The target was the ProP expression regulator from Oceanospirillales.

Target sequence: MQSVPHPENQNQQPETDNSLKNKEAHQLIEDLSARSDKDIMGHEAVRILRLLWPEIFRVSSPRPLKIGIDKDILATGLIPDRLLKIGLRCFTRLDQYLEATRTGRARIGLDGQSDGRVRLDEAVNADLMLYSRWCRQNPPRAFIGQLKLVKTTPENS

Starting nanobody, numbered sequentially like the target rather than by an antibody scheme: QVKLEESGGGSVQTGGSLRLTCAASGRTSSIEVVGWFRQAPGKEREFVSGISWSSGITGYADSVKGRFTISRDNAKNTVDLQMNSLKPEDTAIYYCAALVYDGDDPYTGYSTYWGQGTQVTVSS

Modelled complex:
């Protein structure tokens, strides 16, 4: 009986877009695994997630993730836990992600199906994060998020 | 990790004033923002006011701007909400919430901690 074929033993086919993305993801995993956490940029770990699950980890129009998607991802064995944590933290902190985290919005699971909805307390958390950043930037624009705020000068007693 | 306790609630007549205090204890050095929220009977919890822990920049919902003032005392780990010109529609349970950086949240690393609330009742 023939053993499982090696890639070098298979007929060469033109590489598909998914095959090229999988090769890039594996290369990034190798490269980043050799670095300490301080030498890994968050967007590099997000790129692995985007290559492996492009419909789930959309940066330009993110969808809120299923609670527990980190466990679903780890069960695939495709990305080490250390890199997954870095990537998820960076992705869920994106302004676009926080802005998409609105009460009642459907969450997306790893299979692309809806699984759960954003609760009010989760949307408040996202809006407080956006508010904290807005306070540091001092922009003359309206607060983005569910909790529209009017920025004022601090009042001291 | 962070515990919040509201105080200062009570009953007042329309036009009266109350001062609420949110006292933070535990790992308070990681607090980023404190907000006040309220929930009237039969309504969803809504935002009232917020303050940045480090900068002191404040924010208000339109319904309370000009009547309510939020302030902080980082030495005492407190945030106060001075409520003036109170109306019956301000009747609610008032909650404080703190956005805290901690590593326990599996996604962002930020958690929101809530107090148990204090009742404010404004009679006509």
């Amino acid at each position: 009986m023939q053993s499982v074929p090696h890639p070098e033993n298979q007929n060469q086919q033109p590489e598909t877009d998914n095959s090229l993305k999988n090769k890039e993801a594996h290369q990034l995993i190798e490269d980043l695994s050799a670095r300490s956490d301080k030498d890994i940029m968050g967007h590099e770990a997000v790129r692995i997630l985007r290559l492996l699950w492009p419909e789930i980890f959309r940066v330009s129009s993110p969808r809120p993730l299923k609670i527990g998607i980190d466990k679903d991802i780890l069960a695939t064995g495709l990305i080490p836990d250390r890199l997954l944590k870095i990537g998820l933290r960076c992705f869920t902190r994106l302004d676009q992600y926080l802005e998409a985290t609105r009460t009642g919005r459907a969450r997306i699971g790893l299979d692309g199906q809806s699984d759960g909805r954003v609760r009010l307390d989760e949307a408040v958390n996202a809006d407080l994060m956006l508010y904290s950043r807005w306070c540091r930037q001092n922009p003359p624009r309206a607060f983005i998020g569910q909790l529209k705020l009017v920025k004022t000068t601090p009042e001291n007693s | 990790q962070v515990k919040l306790e509201e105080s200062g609630g009570g009953s007042v007549q329309t036009g009266g004033s109350l001062r609420l205090t949110c006292a933070a204890s535990g790992r308070t050095s990681s607090i980023e923002v404190v907000g006040w929220f309220r929930q009237a009977p039969g309504k969803e919890r809504e935002f009232v006011s917020g303050i940045s822990w480090s900068s002191g920049i404040t924010g208000y919902a339109d319904s309370v701007k000009g009547r309510f003032t939020i302030s902080r005392d980082n030495a005492k780990n407190t945030v106060d909400l001075q409520m003036n010109s109170l109306k019956p529609e301000d009747t609610a349970i008032y909650y404080c919430a703190a956005l805290v950086y901690d590593g326990d949240d599996p996604y962002t690393g930020y958690s929101t901690y809530w107090g148990q609330g204090t009742q404010v009742t404004v009679s006509s």

All structures and outcomes described here were computed from models of the binding interface, and none was measured.

The first trial was p.Gly103Asp/p.Pro106Tyr, both in the binder's CDR3. Gly103 had only grazed the target's Arg89, and Pro106 had no lasting contact. Here the pair raised predicted binding, and the variant became the working design. Asp103 formed salt bridges and backbone hydrogen bonds with the target's Lys85 and Arg89. Tyr106 lay against the target's Asp70, Asp81, Leu84, Lys85 and Leu88, and hydrogen-bonded to Asp81. An acid suits a basic patch, and tyrosine can cover leucines while offering its hydroxyl to a polar neighbor, so either mutation may have contributed.

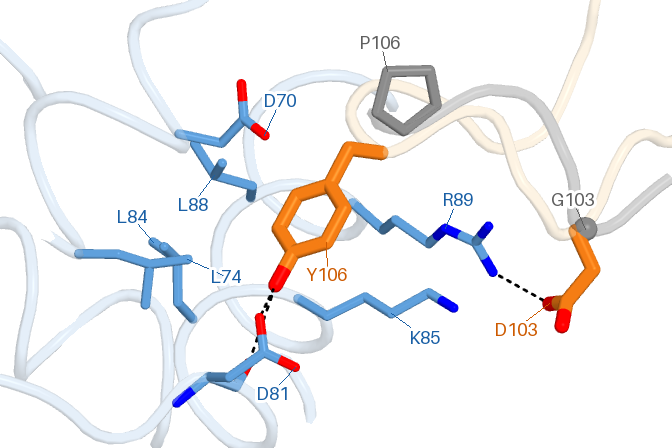
Close-up of p.Gly103Asp/p.Pro106Tyr, with old side chains in gray, new ones in orange and target residues, including Asp81, Lys85 and Arg89, in blue. Throughout, dashed lines are the polar contacts of just the one model drawn; a bond that most other predictions lack is treated as absent in the text.

Next, p.Tyr101Gly removed a CDR3 ring that had only brushed the target's Arg89 and Arg93. Following this mutation, the complex showed impaired binding in the model. Gly101 made no persistent contact, the binder's Asp103 lost its salt bridge to Arg89, and its Tyr106 lost a hydrogen bond to the target's Asp81 backbone. The ring may have supported the loop, whereas glycine allows more flexibility.

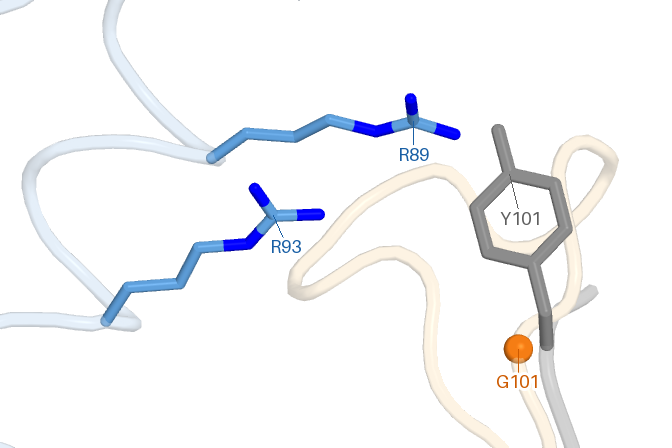
The p.Tyr101Gly site with the target's Arg89 and Arg93.

The trial of p.Asp103Gln/p.Tyr107Asn altered two CDR3 residues. Asp103 had paired with the target's Lys85 and Arg89, while Tyr107 had rested on the target's Lys66, Ile67 and Ile69 and hydrogen-bonded to that stretch of backbone. This binder was expected to bind far less avidly than the working design. Gln103 held no stable contact, and Asn107 scarcely reached the target's Arg89 and Thr92. Losing a charge and an aromatic ring together probably loosened the loop, since the binder's Tyr106 also lost its hydrogen bonds.

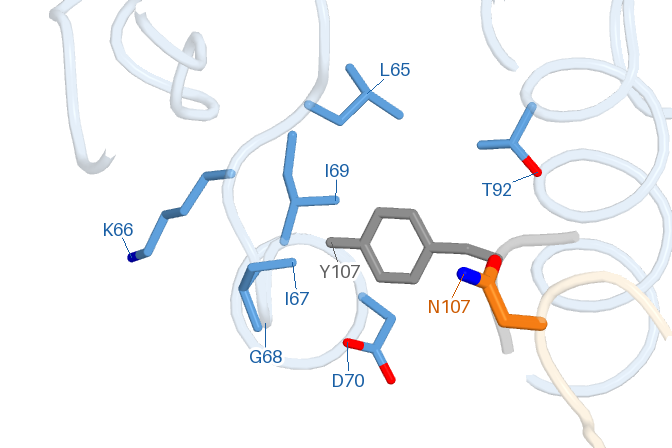
The p.Tyr107Asn mutation with the target's Leu65 to Asp70 and Thr92.

In p.Asp105Asn, an amide replaced a CDR3 acid that had made a backbone hydrogen bond with the target's Arg89. With it installed, the binder was predicted to be about equivalent, and the working design stayed as it was. Asn105 kept the same bond, suggesting that the charge mattered little here.

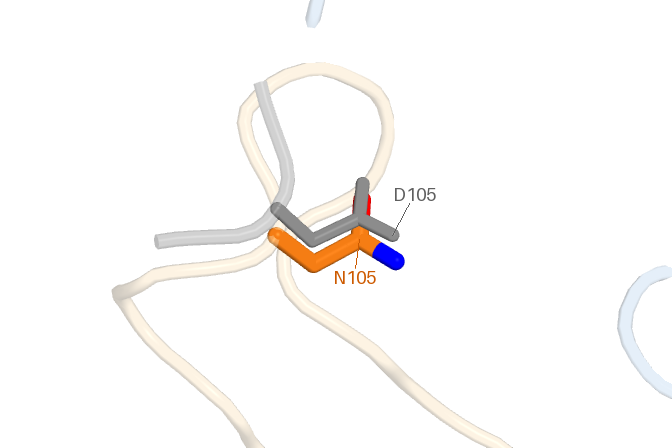
The p.Asp105Asn site, with no target residue near enough to be drawn.

Then came p.Val33Tyr/p.Tyr106Ser. Val33, in CDR1, had sat against the target's Leu128, Tyr131 and Ser132, and Tyr106 had covered the target's patch around Leu84 and Leu88. Once both were introduced, the binder became far weaker by prediction. The complex could not be modelled reliably, so the new contacts were unknown. Crowding at position 33 or the missing ring at 106 could each have been responsible.

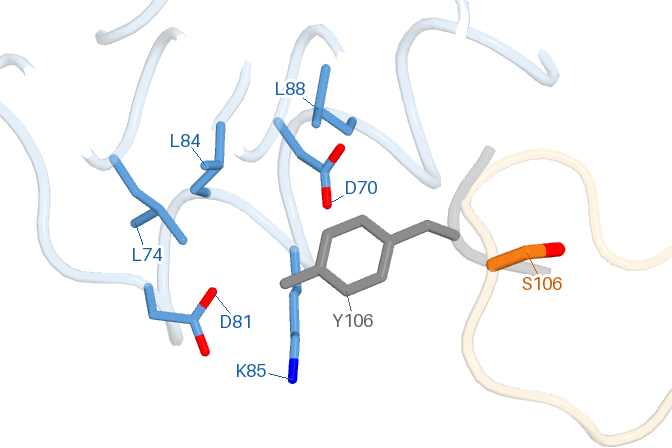
The p.Tyr106Ser mutation with the target's Asp81, Leu84, Lys85 and Leu88.

The next trial was p.Ser52His/p.Tyr107Phe. Ser52, in CDR2, had touched the target's Cys135. Tyr107 had packed along the target's Lys66 to Ile69 and made a backbone hydrogen bond with its Thr92. Here the mutations raised computed binding, and both were carried forward. His52 contacted the target's Ser132 as well as Cys135, while Phe107 settled against the target's Leu65 and Thr92, keeping the backbone bond. Histidine may have covered more of the helix, and phenylalanine may have suited a less polar resting place, but their shares could not be separated.

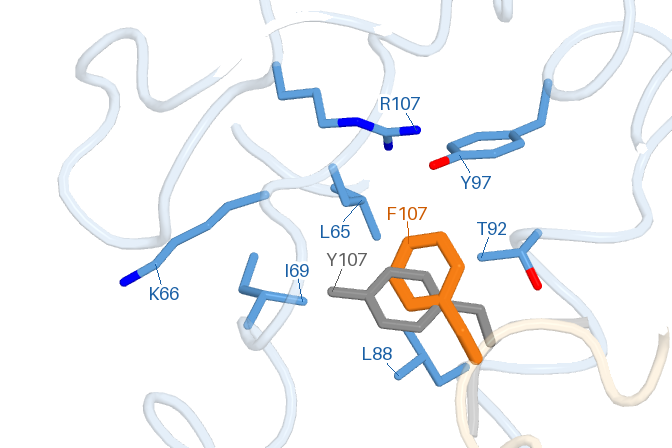
The p.Tyr107Phe mutation with the target's Leu65, Lys66, Ile69 and Thr92.

In p.Ile57Phe/p.Tyr106His, the CDR2 residue Ile57 had packed against the target's Trp134, Cys135, Lys151 and Pro154, with a backbone hydrogen bond to its Tyr131. Tyr106 had spanned the target's Asp81 and nearby leucines. Following these mutations, the complex showed severely impaired modelled binding. Phe57 retained only Cys135 and Lys151. His106 still hydrogen-bonded to Asp81 but no longer reached Leu84 or Leu88. Both positions lost hydrophobic contact, which may explain the drop.

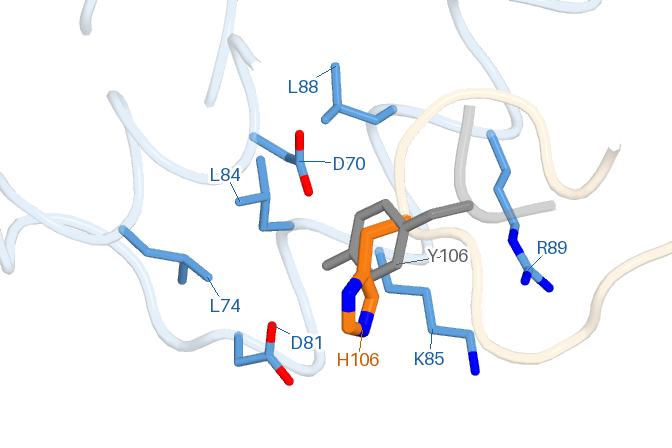
The p.Tyr106His mutation with the target's Asp70, Asp81, Leu84, Lys85 and Leu88.

Both mutations in p.His52Asn/p.Ile57Trp fell in CDR2, where His52 had touched the target's Ser132 and Cys135, and Ile57 had lain beside its Trp134 and Cys135. The binder with this pair was expected to bind much less avidly than the working design. Its pose shifted, leaving Asn52 on Cys135 alone and Trp57 on the target's Pro140, without the backbone bond to the target's Tyr131. A large, rigid ring may fit poorly where isoleucine sat, although Asn52 could share the blame.

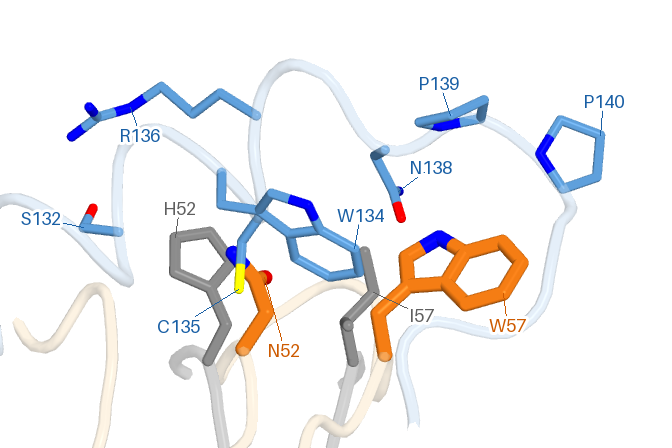
The p.His52Asn/p.Ile57Trp pair with the target's Ser132, Trp134, Cys135 and Pro140.

The trial of p.Val33Pro/p.Tyr106Asn replaced the valine lying on the target's Tyr131 and Ser132, and the ring lying on its Leu84 and Leu88. With both installed, the binder was predicted to be far inferior. No trustworthy arrangement of the complex emerged. Proline restricts the backbone and asparagine offers little hydrophobic surface, but these were only possible causes.

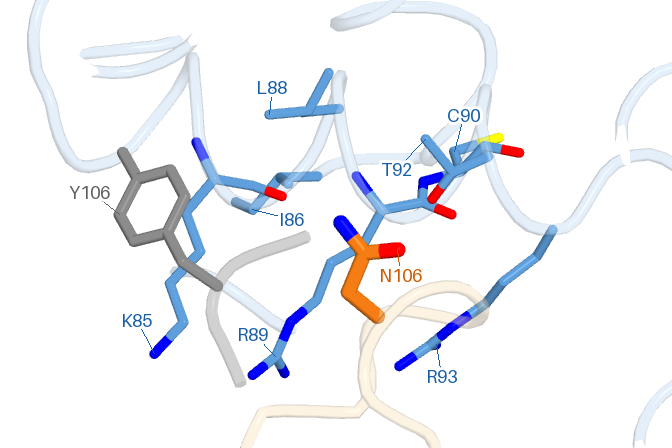
The p.Tyr106Asn mutation, with the variant laid onto the earlier design's pose, beside the target's Lys85, Leu88, Arg89 and Thr92.

Next, p.Leu99Met changed a CDR3 residue that had nestled against the target's Leu128 and Met129. Once it was introduced, the binder became much weaker in the model. The pose moved, Met99 met the target's Asp121 and Asn125 instead, and the binder's Glu32 lost its bonds to the target's Ser132 and Arg136. Both side chains are hydrophobic, so leucine's branched shape was probably what suited this helix.

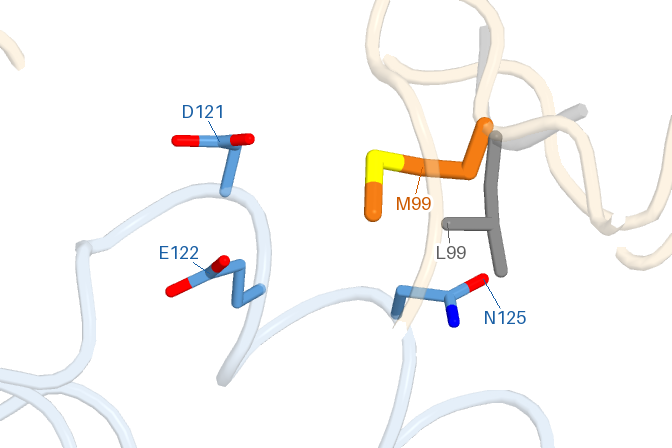
The p.Leu99Met mutation, with the old binder laid onto the new pose, beside the target's Asp121, Glu122 and Asn125.

In p.Ser55Met/p.Tyr110Asp, Ser55 of CDR2 had hardly touched the target's Pro154, while Tyr110 of CDR3 had leaned on the target's Met129. Here the pair sharply lowered predicted binding, and the binder could not be placed with confidence. An acid is a poor partner for methionine's nonpolar side chain, although an effect of Met55 could not be excluded.

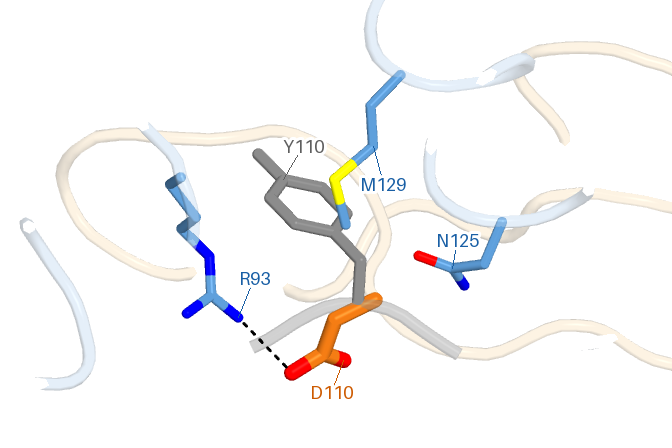
The p.Tyr110Asp mutation with the target's Arg93, Asn125 and Met129.

The single mutation p.Tyr110Ile also removed the ring resting on the target's Met129. Following it, the complex showed greatly impaired computed binding. Ile110 touched the target's Asn125 instead, and in the altered pose the binder's Val33 left the target's Tyr131 and Ser132. Hydrophobicity alone seemed insufficient, perhaps because tyrosine's flat face fitted the methionine better.

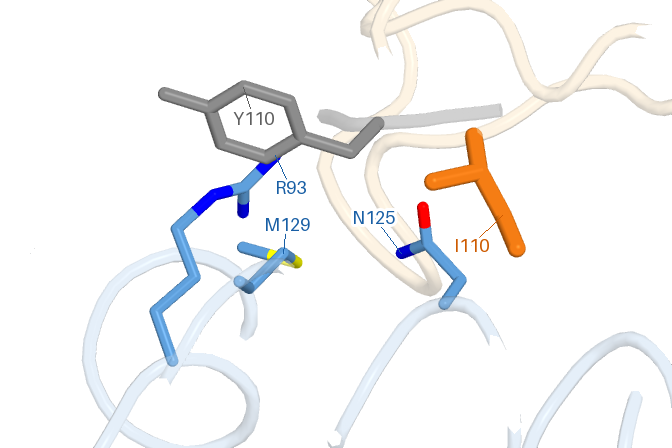
The p.Tyr110Ile mutation with the target's Arg93, Asn125 and Met129.

Then p.Gly59Asp added a side chain in CDR2, where glycine had offered only a backbone hydrogen bond to the target's Tyr131. The binder with this mutation was expected to bind more avidly than the working design, and it took over that role. Asp59 packed against the target's Tyr131 and Ile144 and hydrogen-bonded to the Ile144 backbone. It probably filled unused space while giving its carboxylate a polar partner.

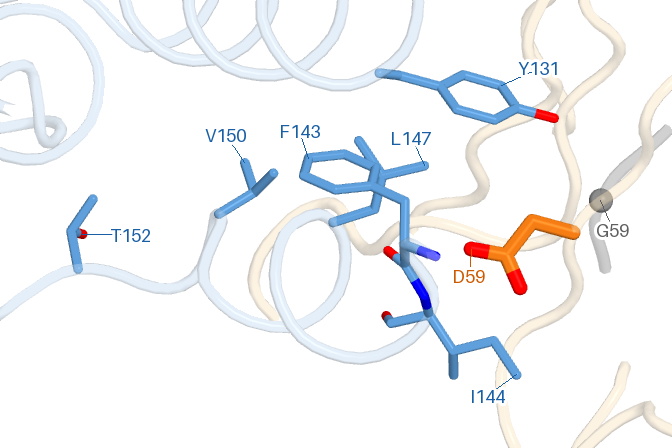
The p.Gly59Asp mutation with the target's Tyr131, Phe143, Ile144 and Leu147.

The trial of p.Phe107Tyr/p.Ser111Tyr returned to CDR3. Phe107 had rested on the target's Leu65 and Thr92, and Ser111 had only skimmed its Asn125. With both tyrosines installed, the binder was predicted to be greatly inferior. The pose changed, Tyr107 found no steady partner, and Tyr111 still barely met Asn125. Because earlier designs had accommodated Tyr107, the added bulk at 111 was a plausible cause, though it was not tested alone.

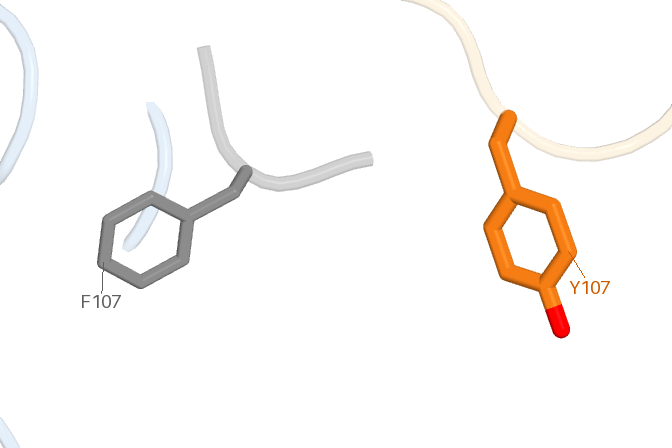
The p.Phe107Tyr site, with the old binder laid onto the new pose and no target residue near enough to be drawn.

In p.Gly109Ser, a small side chain was added to a CDR3 residue that had lightly touched the target's Arg89 and Arg93. Once it was introduced, the binder became far weaker by prediction. Ser109 made no lasting contact, and the binder's Asp103 lost its backbone bond to Arg89. These changes hardly explained so large a loss, but the loop may need a backbone shape that glycine adopts most easily.

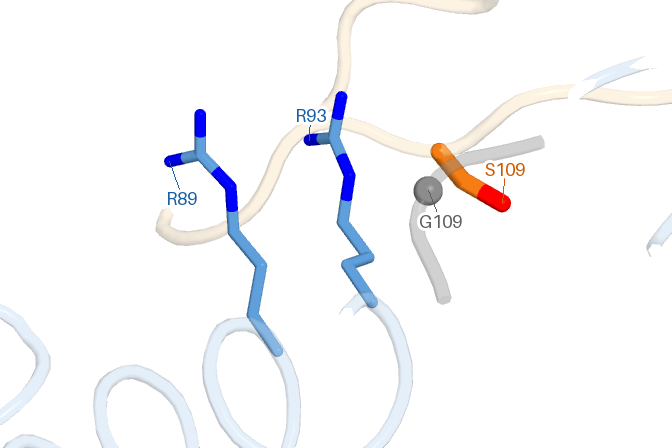
The p.Gly109Ser mutation with the target's Arg89 and Arg93.

The pair p.Leu99Lys/p.Tyr110Trp replaced two CDR3 residues that had shared the target's Met129, with Leu99 also touching its Leu128. Here the mutations greatly lowered modelled binding. Both new residues hydrogen-bonded to the target's Asn125 and touched Leu128, and Trp110 also reached Met129. However, the pose shifted, and the binder's Val33 and Phe37 lost their earlier packing. The new contacts apparently did not make up for disturbing the wider fit.

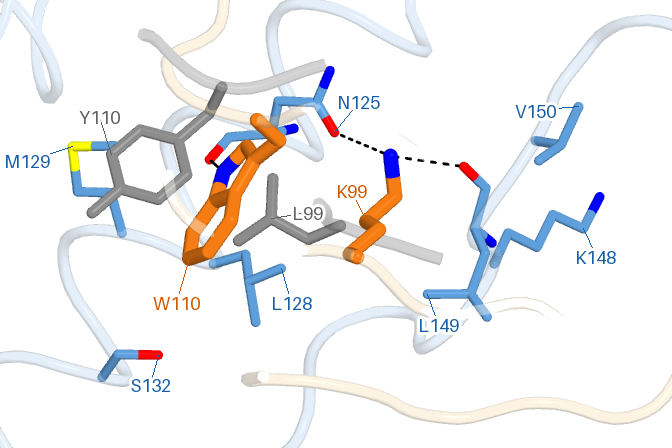
The p.Leu99Lys/p.Tyr110Trp pair with the target's Asn125, Leu128, Met129 and Ser132.

The best design overall carried p.Ser52His/p.Gly59Asp/p.Gly103Asp/p.Pro106Tyr/p.Phe107 in place of Tyr107, and was predicted to bind far better than the starting nanobody, with a confidently modelled interface.

Final sequence: QVKLEESGGGSVQTGGSLRLTCAASGRTSSIEVVGWFRQAPGKEREFVSGIHWSSGITDYADSVKGRFTISRDNAKNTVDLQMNSLKPEDTAIYYCAALVYDDDDYFTGYSTYWGQGTQVTVSS

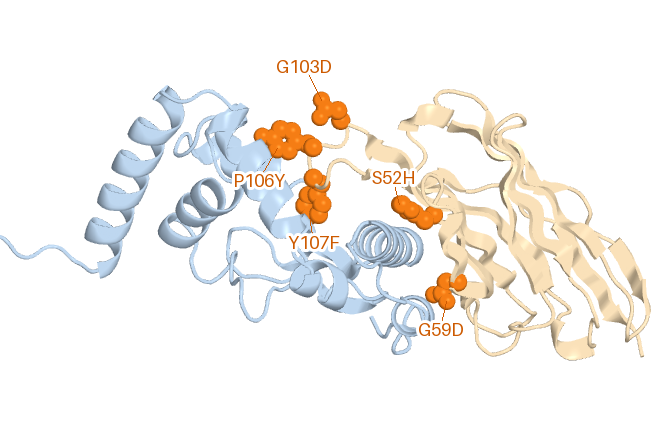
The whole final complex, with the target in pale blue, the binder in pale orange and side chains that differ from the start as orange spheres.

The predictions favored a binder that engaged two regions of this target. Around the target's Asp81 to Arg93, they favored an acid at binder position 103 facing Arg89, and tyrosine at 106 to cover the leucines and bond to Asp81. At 107 they favored an aromatic ring, ultimately phenylalanine against the target's Leu65 and Thr92. These preferences all came from paired mutations. Binder position 105 accepted either acid or amide.

Along the target's Val124 to Arg136, the predictions favored close shape matching, with the binder's Leu99 and Tyr110 on Met129, its Val33 on Tyr131, and its His52 and Ile57 on Cys135. The binder's Asp59, reaching the target's Ile144, was the one gain shown in isolation. The binder's Glu32 retained a salt bridge to the target's Arg136, and its framework residues Phe37, Phe47 and Trp114 supplied hydrophobic support.

The predictions argued against even conservative-looking replacements at binder positions 99 and 110 and, less certainly, against large rings at 33, 57 and 111 or smaller polar residues at 106 and 107. They also favored keeping the binder's Tyr101 and Gly109, which scarcely touched the target but may have held CDR3 in shape.